Engineer: The target is a DUF177 domain-containing protein from a Flavobacteriales bacterium: MPIRSEHTIAFSGLKDGRHDFHYAVGAPFFQDRSDEEVHDADLRVTVELDKSPSMLVTLIHVSGTVQVDCDHCNTPLDFPLEGDQRQIFRFTGQDPNGDDEEIVGLDPHAHEVDLGHYIYECVRLALPIRRVHAPGQCDPEVELSDEPASPNEDTDAPDPRWKALEALKDQRS

The starting minibinder is: SRLMKRRLKEMKDVVKFVRERGLGEELYQGVRFQYLAFKKYFEKFEAGEISYAELYNYSEMFANAIYALLLKYIASLQ

Predicted starting complex, target first:
Amino acid sequence: MPIRSEHTIAFSGLKDGRHDFHYAVGAPFFQDRSDEEVHDADLRVTVELDKSPSMLVTLIHVSGTVQVDCDHCNTPLDFPLEGDQRQIFRFTGQDPNGDDEEIVGLDPHAHEVDLGHYIYECVRLALPIRRVHAPGQCDPEVELSDEPASPNEDTDAPDPRWKALEALKDQRS
Amino acid sequence: SRLMKRRLKEMKDVVKFVRERGLGEELYQGVRFQYLAFKKYFEKFEAGEISYAELYNYSEMFANAIYALLLKYIASLQ
Repeated sequence: MPIRSEHTIAFSGLKDGRHDFHYAVGAPFFQDRSDEEVHDADLRVTVELDKSPSMLVTLIHVSGTVQVDCDHCNTPLDFPLEGDQRQIFRFTGQDPNGDDEEIVGLDPHAHEVDLGHYIYECVRLALPIRRVHAPGQCDPEVELSDEPASPNEDTDAPDPRWKALEALKDQRS
Repeated sequence: SRLMKRRLKEMKDVVKFVRERGLGEELYQGVRFQYLAFKKYFEKFEAGEISYAELYNYSEMFANAIYALLLKYIASLQ
């Protein structure tokens, strides 16, 4: 049975202007998204929604802790996390994003918006790529050495990975 | 730098390509996330908060993630 996300806001009955929403986010949120890096979480989420005739502007704030693996010693790390993300939803059937891929188009007749994915994005964008224990707090029995790769600056050629788009240039769904 | 600006634009263009062709929500949200993540680190680099070496390594990670998502989608068409 499909279940609507618990982070859906029914905005059509709201007056224009600012409204606040609060959520608690734990491990099931990440399990439901098959996240392989976040093992546990104790997060508070605040969403400030500003409704206007043409758009919803949401400011998503997260704070708390997540459990990940330490990238230095590969043992569990309770990482303190705080982040924010602005997400704009524009009501339009015409060019909803323009040149700004941060804006998401909404059906002009929508009555609700599911913020689950955008809360998830906010959390994941707030996590640094490399997560390590504070100095001296790694498990001394499990120490890993890692070094970042050095950059190579000698190419002006287009990135060859995007040649994959040629296989898709006639694809439509 | 000039290389990193180009990579940012290339990733944005991939996201736009996927969105405009309607290639599916899973692919679109996946590539969009990688672009947004790289954009955030690019802005941190411009603010002096991370080094060029860190930005370069992140650009490789995000580009590889987009590439893997594209290949997975292409494989699903067969």

All structures and outcomes here are computed predictions, not measurements.

What is the predicted impact of R6→K + R21→Y on binding strength?

Analyst: Predicted binding is about the same, so the starting design stays. Binder K6 keeps arginine's hydrogen bond to the backbone of target A157. Y21 still rests against target K169 but gives up the backbone hydrogen bonds there, which suggests they are dispensable.

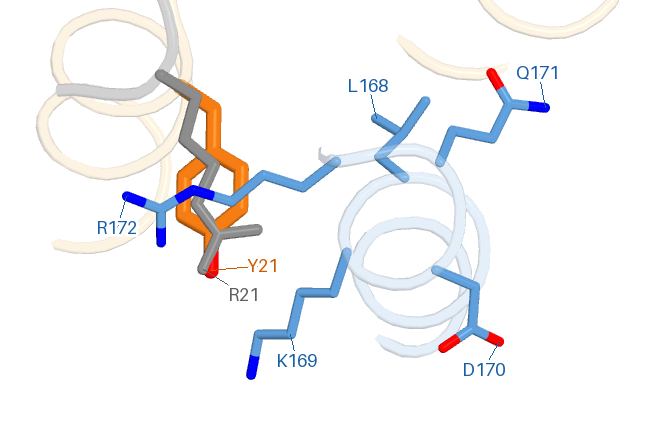
R21→Y near target L168, K169 and R172, with the old side chain gray, the new one orange and target residues blue. Only one of the repeated predictions is pictured each time, with dashes for its possible hydrogen bonds; some don't hold up in repeat predictions, and the text doesn't count them.

Engineer: How is E26→D + S59→R expected to change binding?

Analyst: It boosts predicted binding, and both mutations carry forward. In binder helix 3, S59 has no steady partner, whereas arginine forms a salt bridge with D154 in an acidic target loop. Position 26 makes no lasting contact either way, so R59 is the likelier contributor, though it is not tested alone.

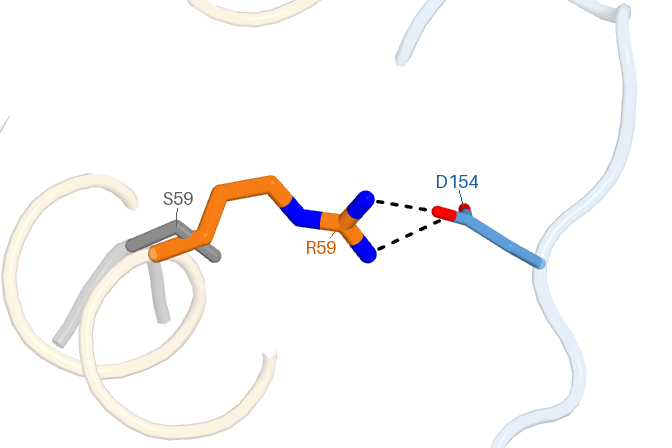
S59→R beside target D154.

Engineer: Is R7→K + Y28→R a predicted gain, loss or neutral?

Analyst: Neutral in the predictions, and neither is kept. Binder K7 preserves the hydrogen bonds to the backbone of target T155 and A157 but loses a salt bridge with D154. Binder Y28 only grazes target E101, and arginine finds no steady partner.

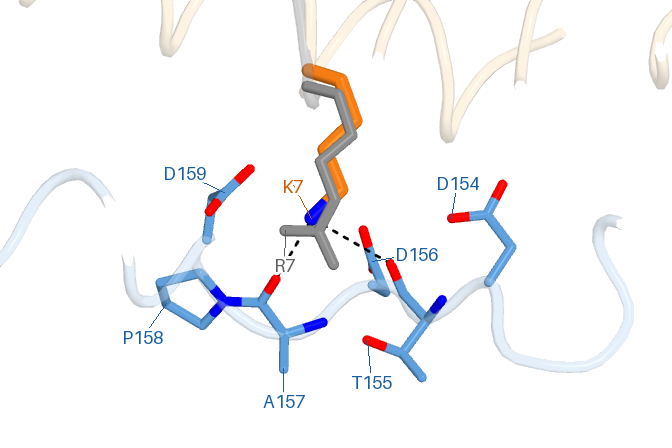
R7→K along the target loop from D154 to D159.

Engineer: Does Y28→W + A63→K + I74→L show enhanced predicted affinity over the best design so far?

Analyst: Yes, predicted affinity is enhanced, and all three are adopted. Binder W28 settles against target V104. K63 keeps alanine's contacts with target R161 and W162 and adds a salt bridge to D159. L74 covers target A164, A167 and L168, just as isoleucine does. This mutant cannot separate their contributions.

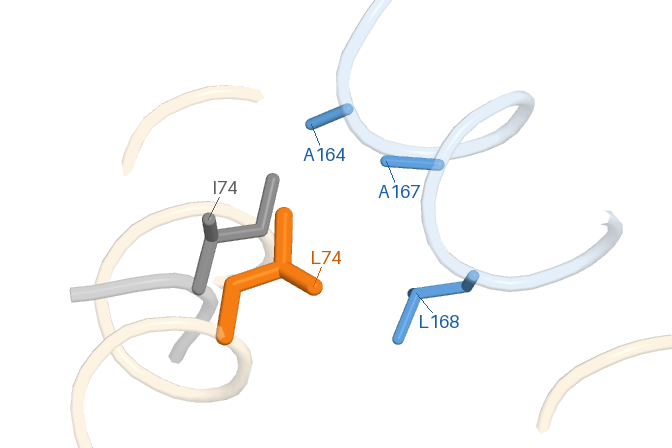
I74→L against target A164, A167 and L168.

Engineer: What does reverting with K63→A do to binding strength?

Analyst: Predicted strength decreases, so K63 stays. Alanine still touches target R161 and W162 but cannot pair with D159. This isolates the lysine's value, and suggests that reaching the aspartate outweighs sitting near the positive R161.

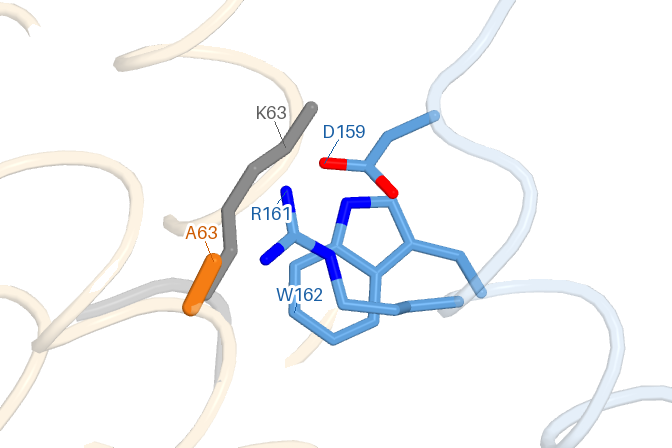
K63→A beside target D159, R161 and W162.

Engineer: How does R32→Q + N64→Y change binding?

Analyst: It sharply erodes predicted binding and is dropped. R32, in binder helix 2, forms a salt bridge with target E121 and hydrogen bonds to Q87 and the E101 backbone. Binder N64 hydrogen bonds to target R161. The mutant cannot be placed reliably on the target, so its contacts are unknown and either mutation could be responsible.

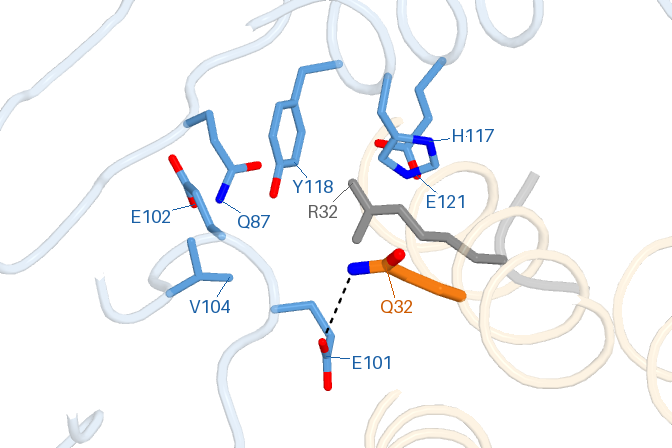
R32→Q near target Q87, E101 and E121.

Engineer: Would you label R32→Y alone a gain, loss or neutral?

Analyst: A large predicted loss, so R32 stays. Again there is no trustworthy bound arrangement. Tyrosine lacks arginine's charge and its spread of hydrogen bond donors, which this acidic site probably needs.

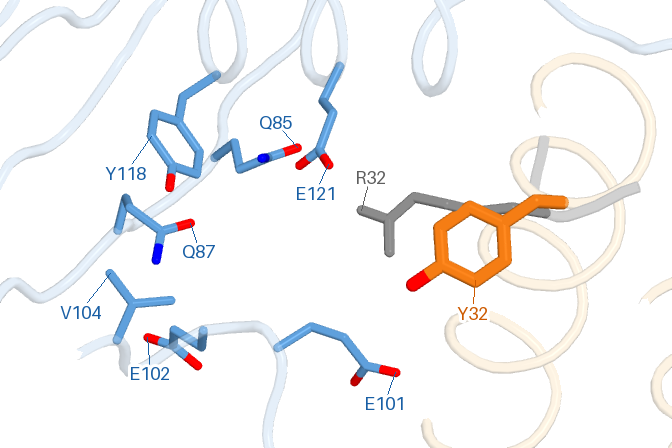
R32→Y near target Q87, E101 and E121.

Engineer: Does R32→K + A37→G + L70→F enhance affinity?

Analyst: No, predicted affinity is greatly diminished, and none is kept. Binder K32 retains the salt bridge with target E121 but loses the hydrogen bonds to Q87 and E101, hinting that charge alone is insufficient. However, G37, which only brushes target L125 as alanine does, may loosen helix 2, and F70 loses leucine's contact with target A164.

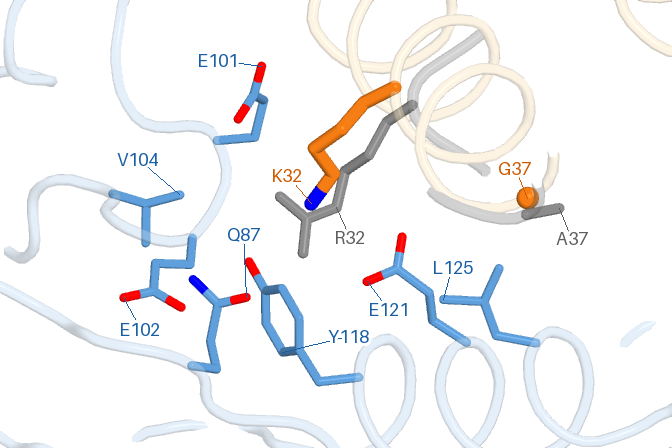
R32→K + A37→G near target Q87, E101, E121 and L125.

Engineer: What is the impact of F62→Y?

Analyst: Computed binding strength falls steeply, so F62 stays. This binder phenylalanine lies against target I129, which tyrosine hardly reaches. The added hydroxyl may be poorly accommodated in a snug, nonpolar spot.

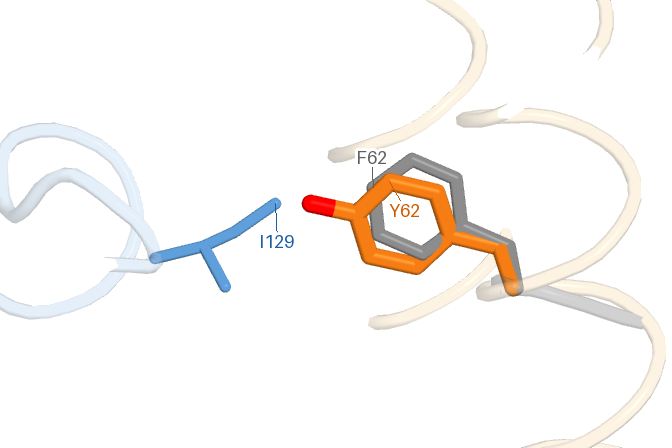
F62→Y beside target I129, with the old binder laid onto the new pose.

Engineer: What does Q29→F do to binding?

Analyst: It boosts predicted binding and carries forward. Binder Q29 touches target H117, while phenylalanine spans both H117 and Y118. An aromatic ring plausibly suits these neighbouring rings on the target helix better than a polar amide does.

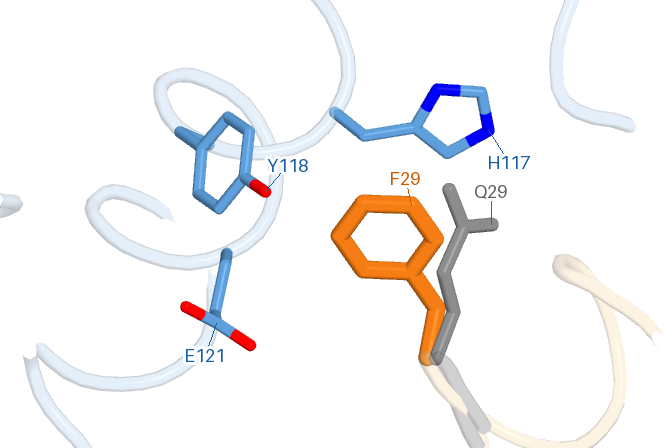
Q29→F beside target H117, Y118 and E121.

Engineer: Is L3→N + R19→Q + Y58→W a gain, loss or neutral?

Analyst: A large predicted loss, and it is discarded. Binder L3 lies along target D154, T155 and D156, but asparagine touches only D154. Q19 loses arginine's faint contacts with target V104 and G105. W58 still meets target I129, though its bulk may disturb its neighbours. No single cause is isolated.

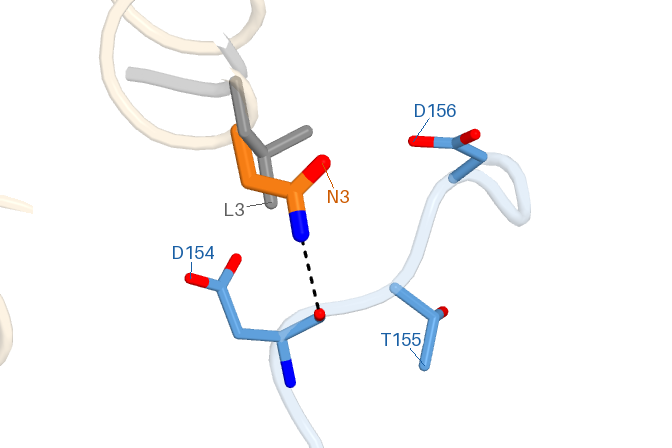
L3→N beside target D154, T155 and D156.

Engineer: Does E10→D + Y56→F improve affinity over the best design so far?

Analyst: No, modelled affinity is comparable, and neither is adopted. Binder E10 only skims target W162, so shortening it sacrifices little. F56 keeps tyrosine's contact with target P151 while losing D154, suggesting that the hydroxyl contributes little.

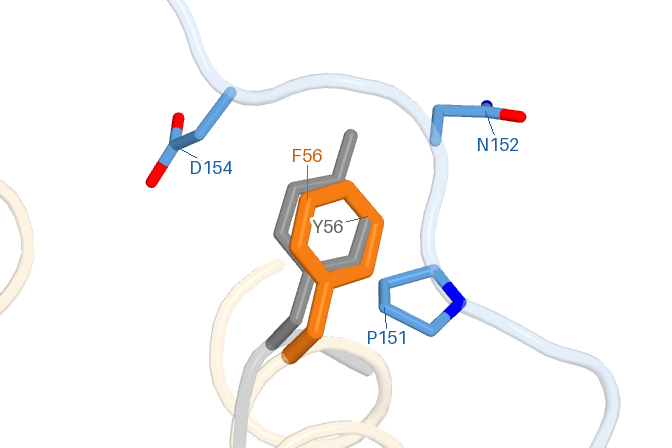
Y56→F near target P151 and D154.

Engineer: How does R19→Q + E20→R + F62→H affect binding strength?

Analyst: Predicted strength decreases, so none is kept. Binder position 19 remains marginal, and position 20 has no steady contact before or after. H62 still touches target I129, but it is more polar than phenylalanine. That fits the tyrosine result, although the accompanying mutations leave the cause uncertain.

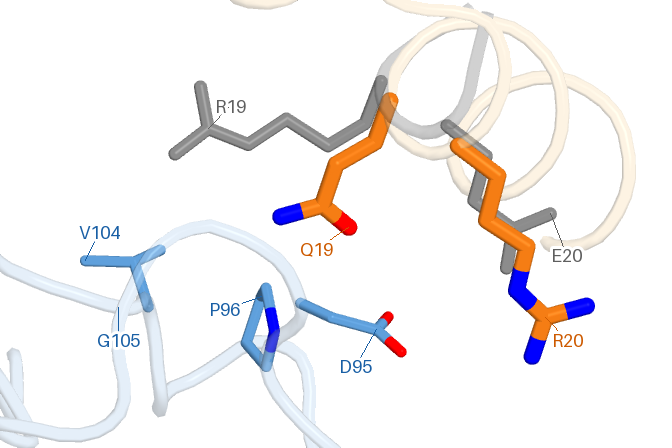
R19→Q + E20→R near target D95, P96, V104 and G105.

Engineer: How does W28→Y + F33→Y change binding?

Analyst: It boosts predicted binding, and both carry forward. Binder position 28 returns to tyrosine, trading contact with target V104 for a hydrogen bond to E101. Y33 lies against target R124 and L125, as phenylalanine does. The new bond may help, but neither mutation is tested alone.

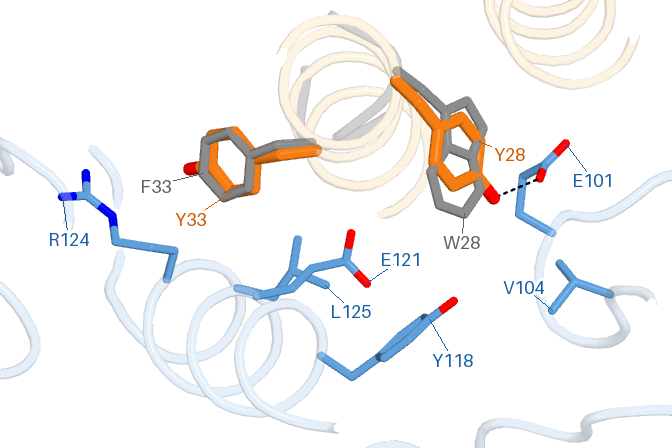
W28→Y + F33→Y near target E101, V104, R124 and L125.

Engineer: How would you label V15→K + Y33→E + L77→T?

Analyst: A predicted loss, and it is set aside. Binder K15 and E33 gain salt bridges with target E101 and R124 respectively, and T77 hydrogen bonds to target Q171. Yet removing the ring at 33 loses contact with target L125. Polar pairs must compete with water and may not repay that lost packing.

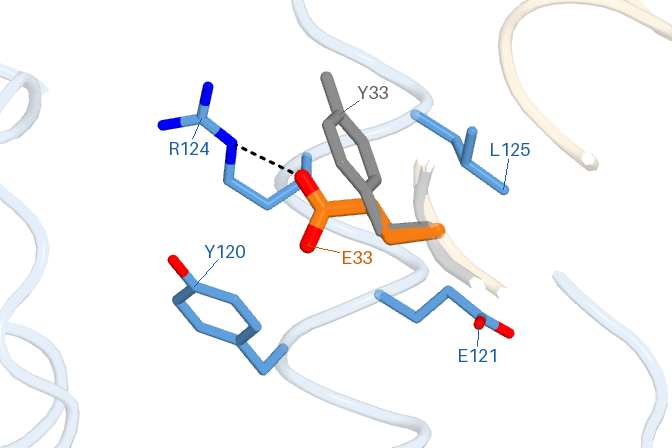
Y33→E beside target R124 and L125.

Engineer: Does F29→T + M61→W enhance affinity?

Analyst: No, expected affinity is much diminished, and both are dropped. Binder T29 keeps target H117 but loses Y118, consistent with the ring's value there. W61 touches target I129 as methionine does, but could crowd the site. Either or both may matter.

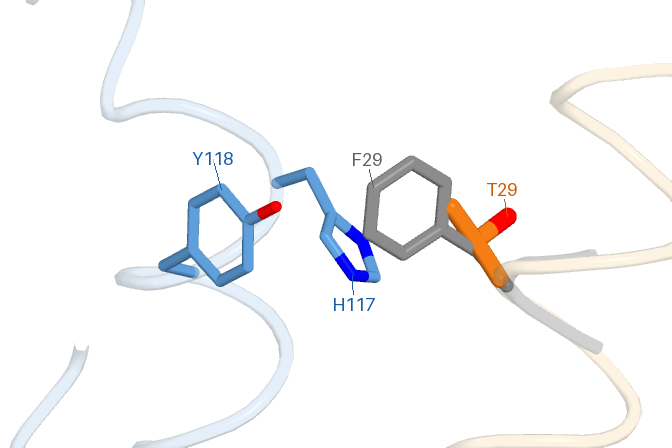
F29→T beside target H117 and Y118.

Engineer: What is the impact of Y58→Q?

Analyst: Predicted binding strength decreases, so Y58 stays. The binder's tyrosine rests on target I129, while glutamine scarcely meets it, probably leaving that hydrophobic side chain less well covered.

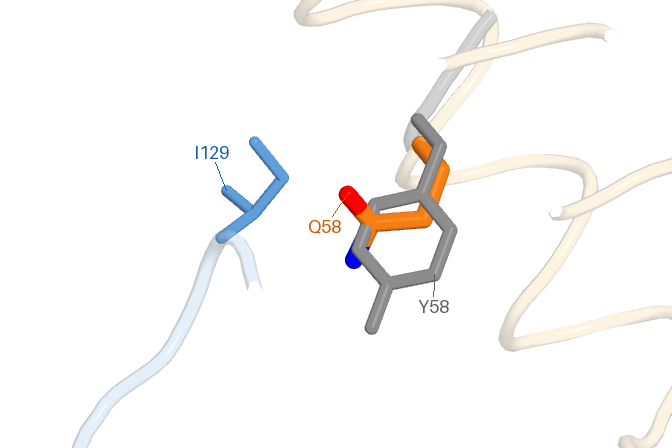
Y58→Q beside target I129.

Engineer: Which design is best overall?

Analyst: The one carrying E26→D + Q29→F + F33→Y + S59→R + A63→K + I74→L. It is predicted to bind far better than the start, with a confidently modelled interface: SRLMKRRLKEMKDVVKFVRERGLGEDLYFGVRYQYLAFKKYFEKFEAGEISYAELYNYREMFKNAIYALLLKYLASLQ

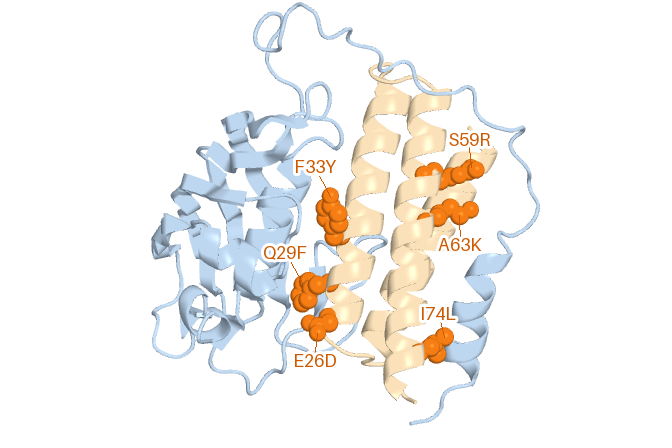
The final complex, with the target pale blue, the binder pale orange and side chains that differ from the start as orange spheres.

Engineer: What does this target want from a binder?

Analyst: In binder helix 2, the predictions favor arginine at 32, linking target Q87, E101 and E121. They also favor aromatic rings at 29, against target H117 and Y118, and probably at 33, against target R124 and L125.

In helix 3, they favor Y58, M61 and F62 around target I129, and positive side chains facing the acidic loop: K63 for target D159 and probably R59 for target D154. Hydrophobic binder residues, including F17, I66, L70 and L74, cover the target helix from W162 to L168.

They argue against replacing R32, cutting K63 back to alanine, adding polarity at 62 or removing the ring at 58. Tryptophan at 58 or 61 and trading packing for salt bridges also look unfavorable, though that evidence comes only from combined mutations.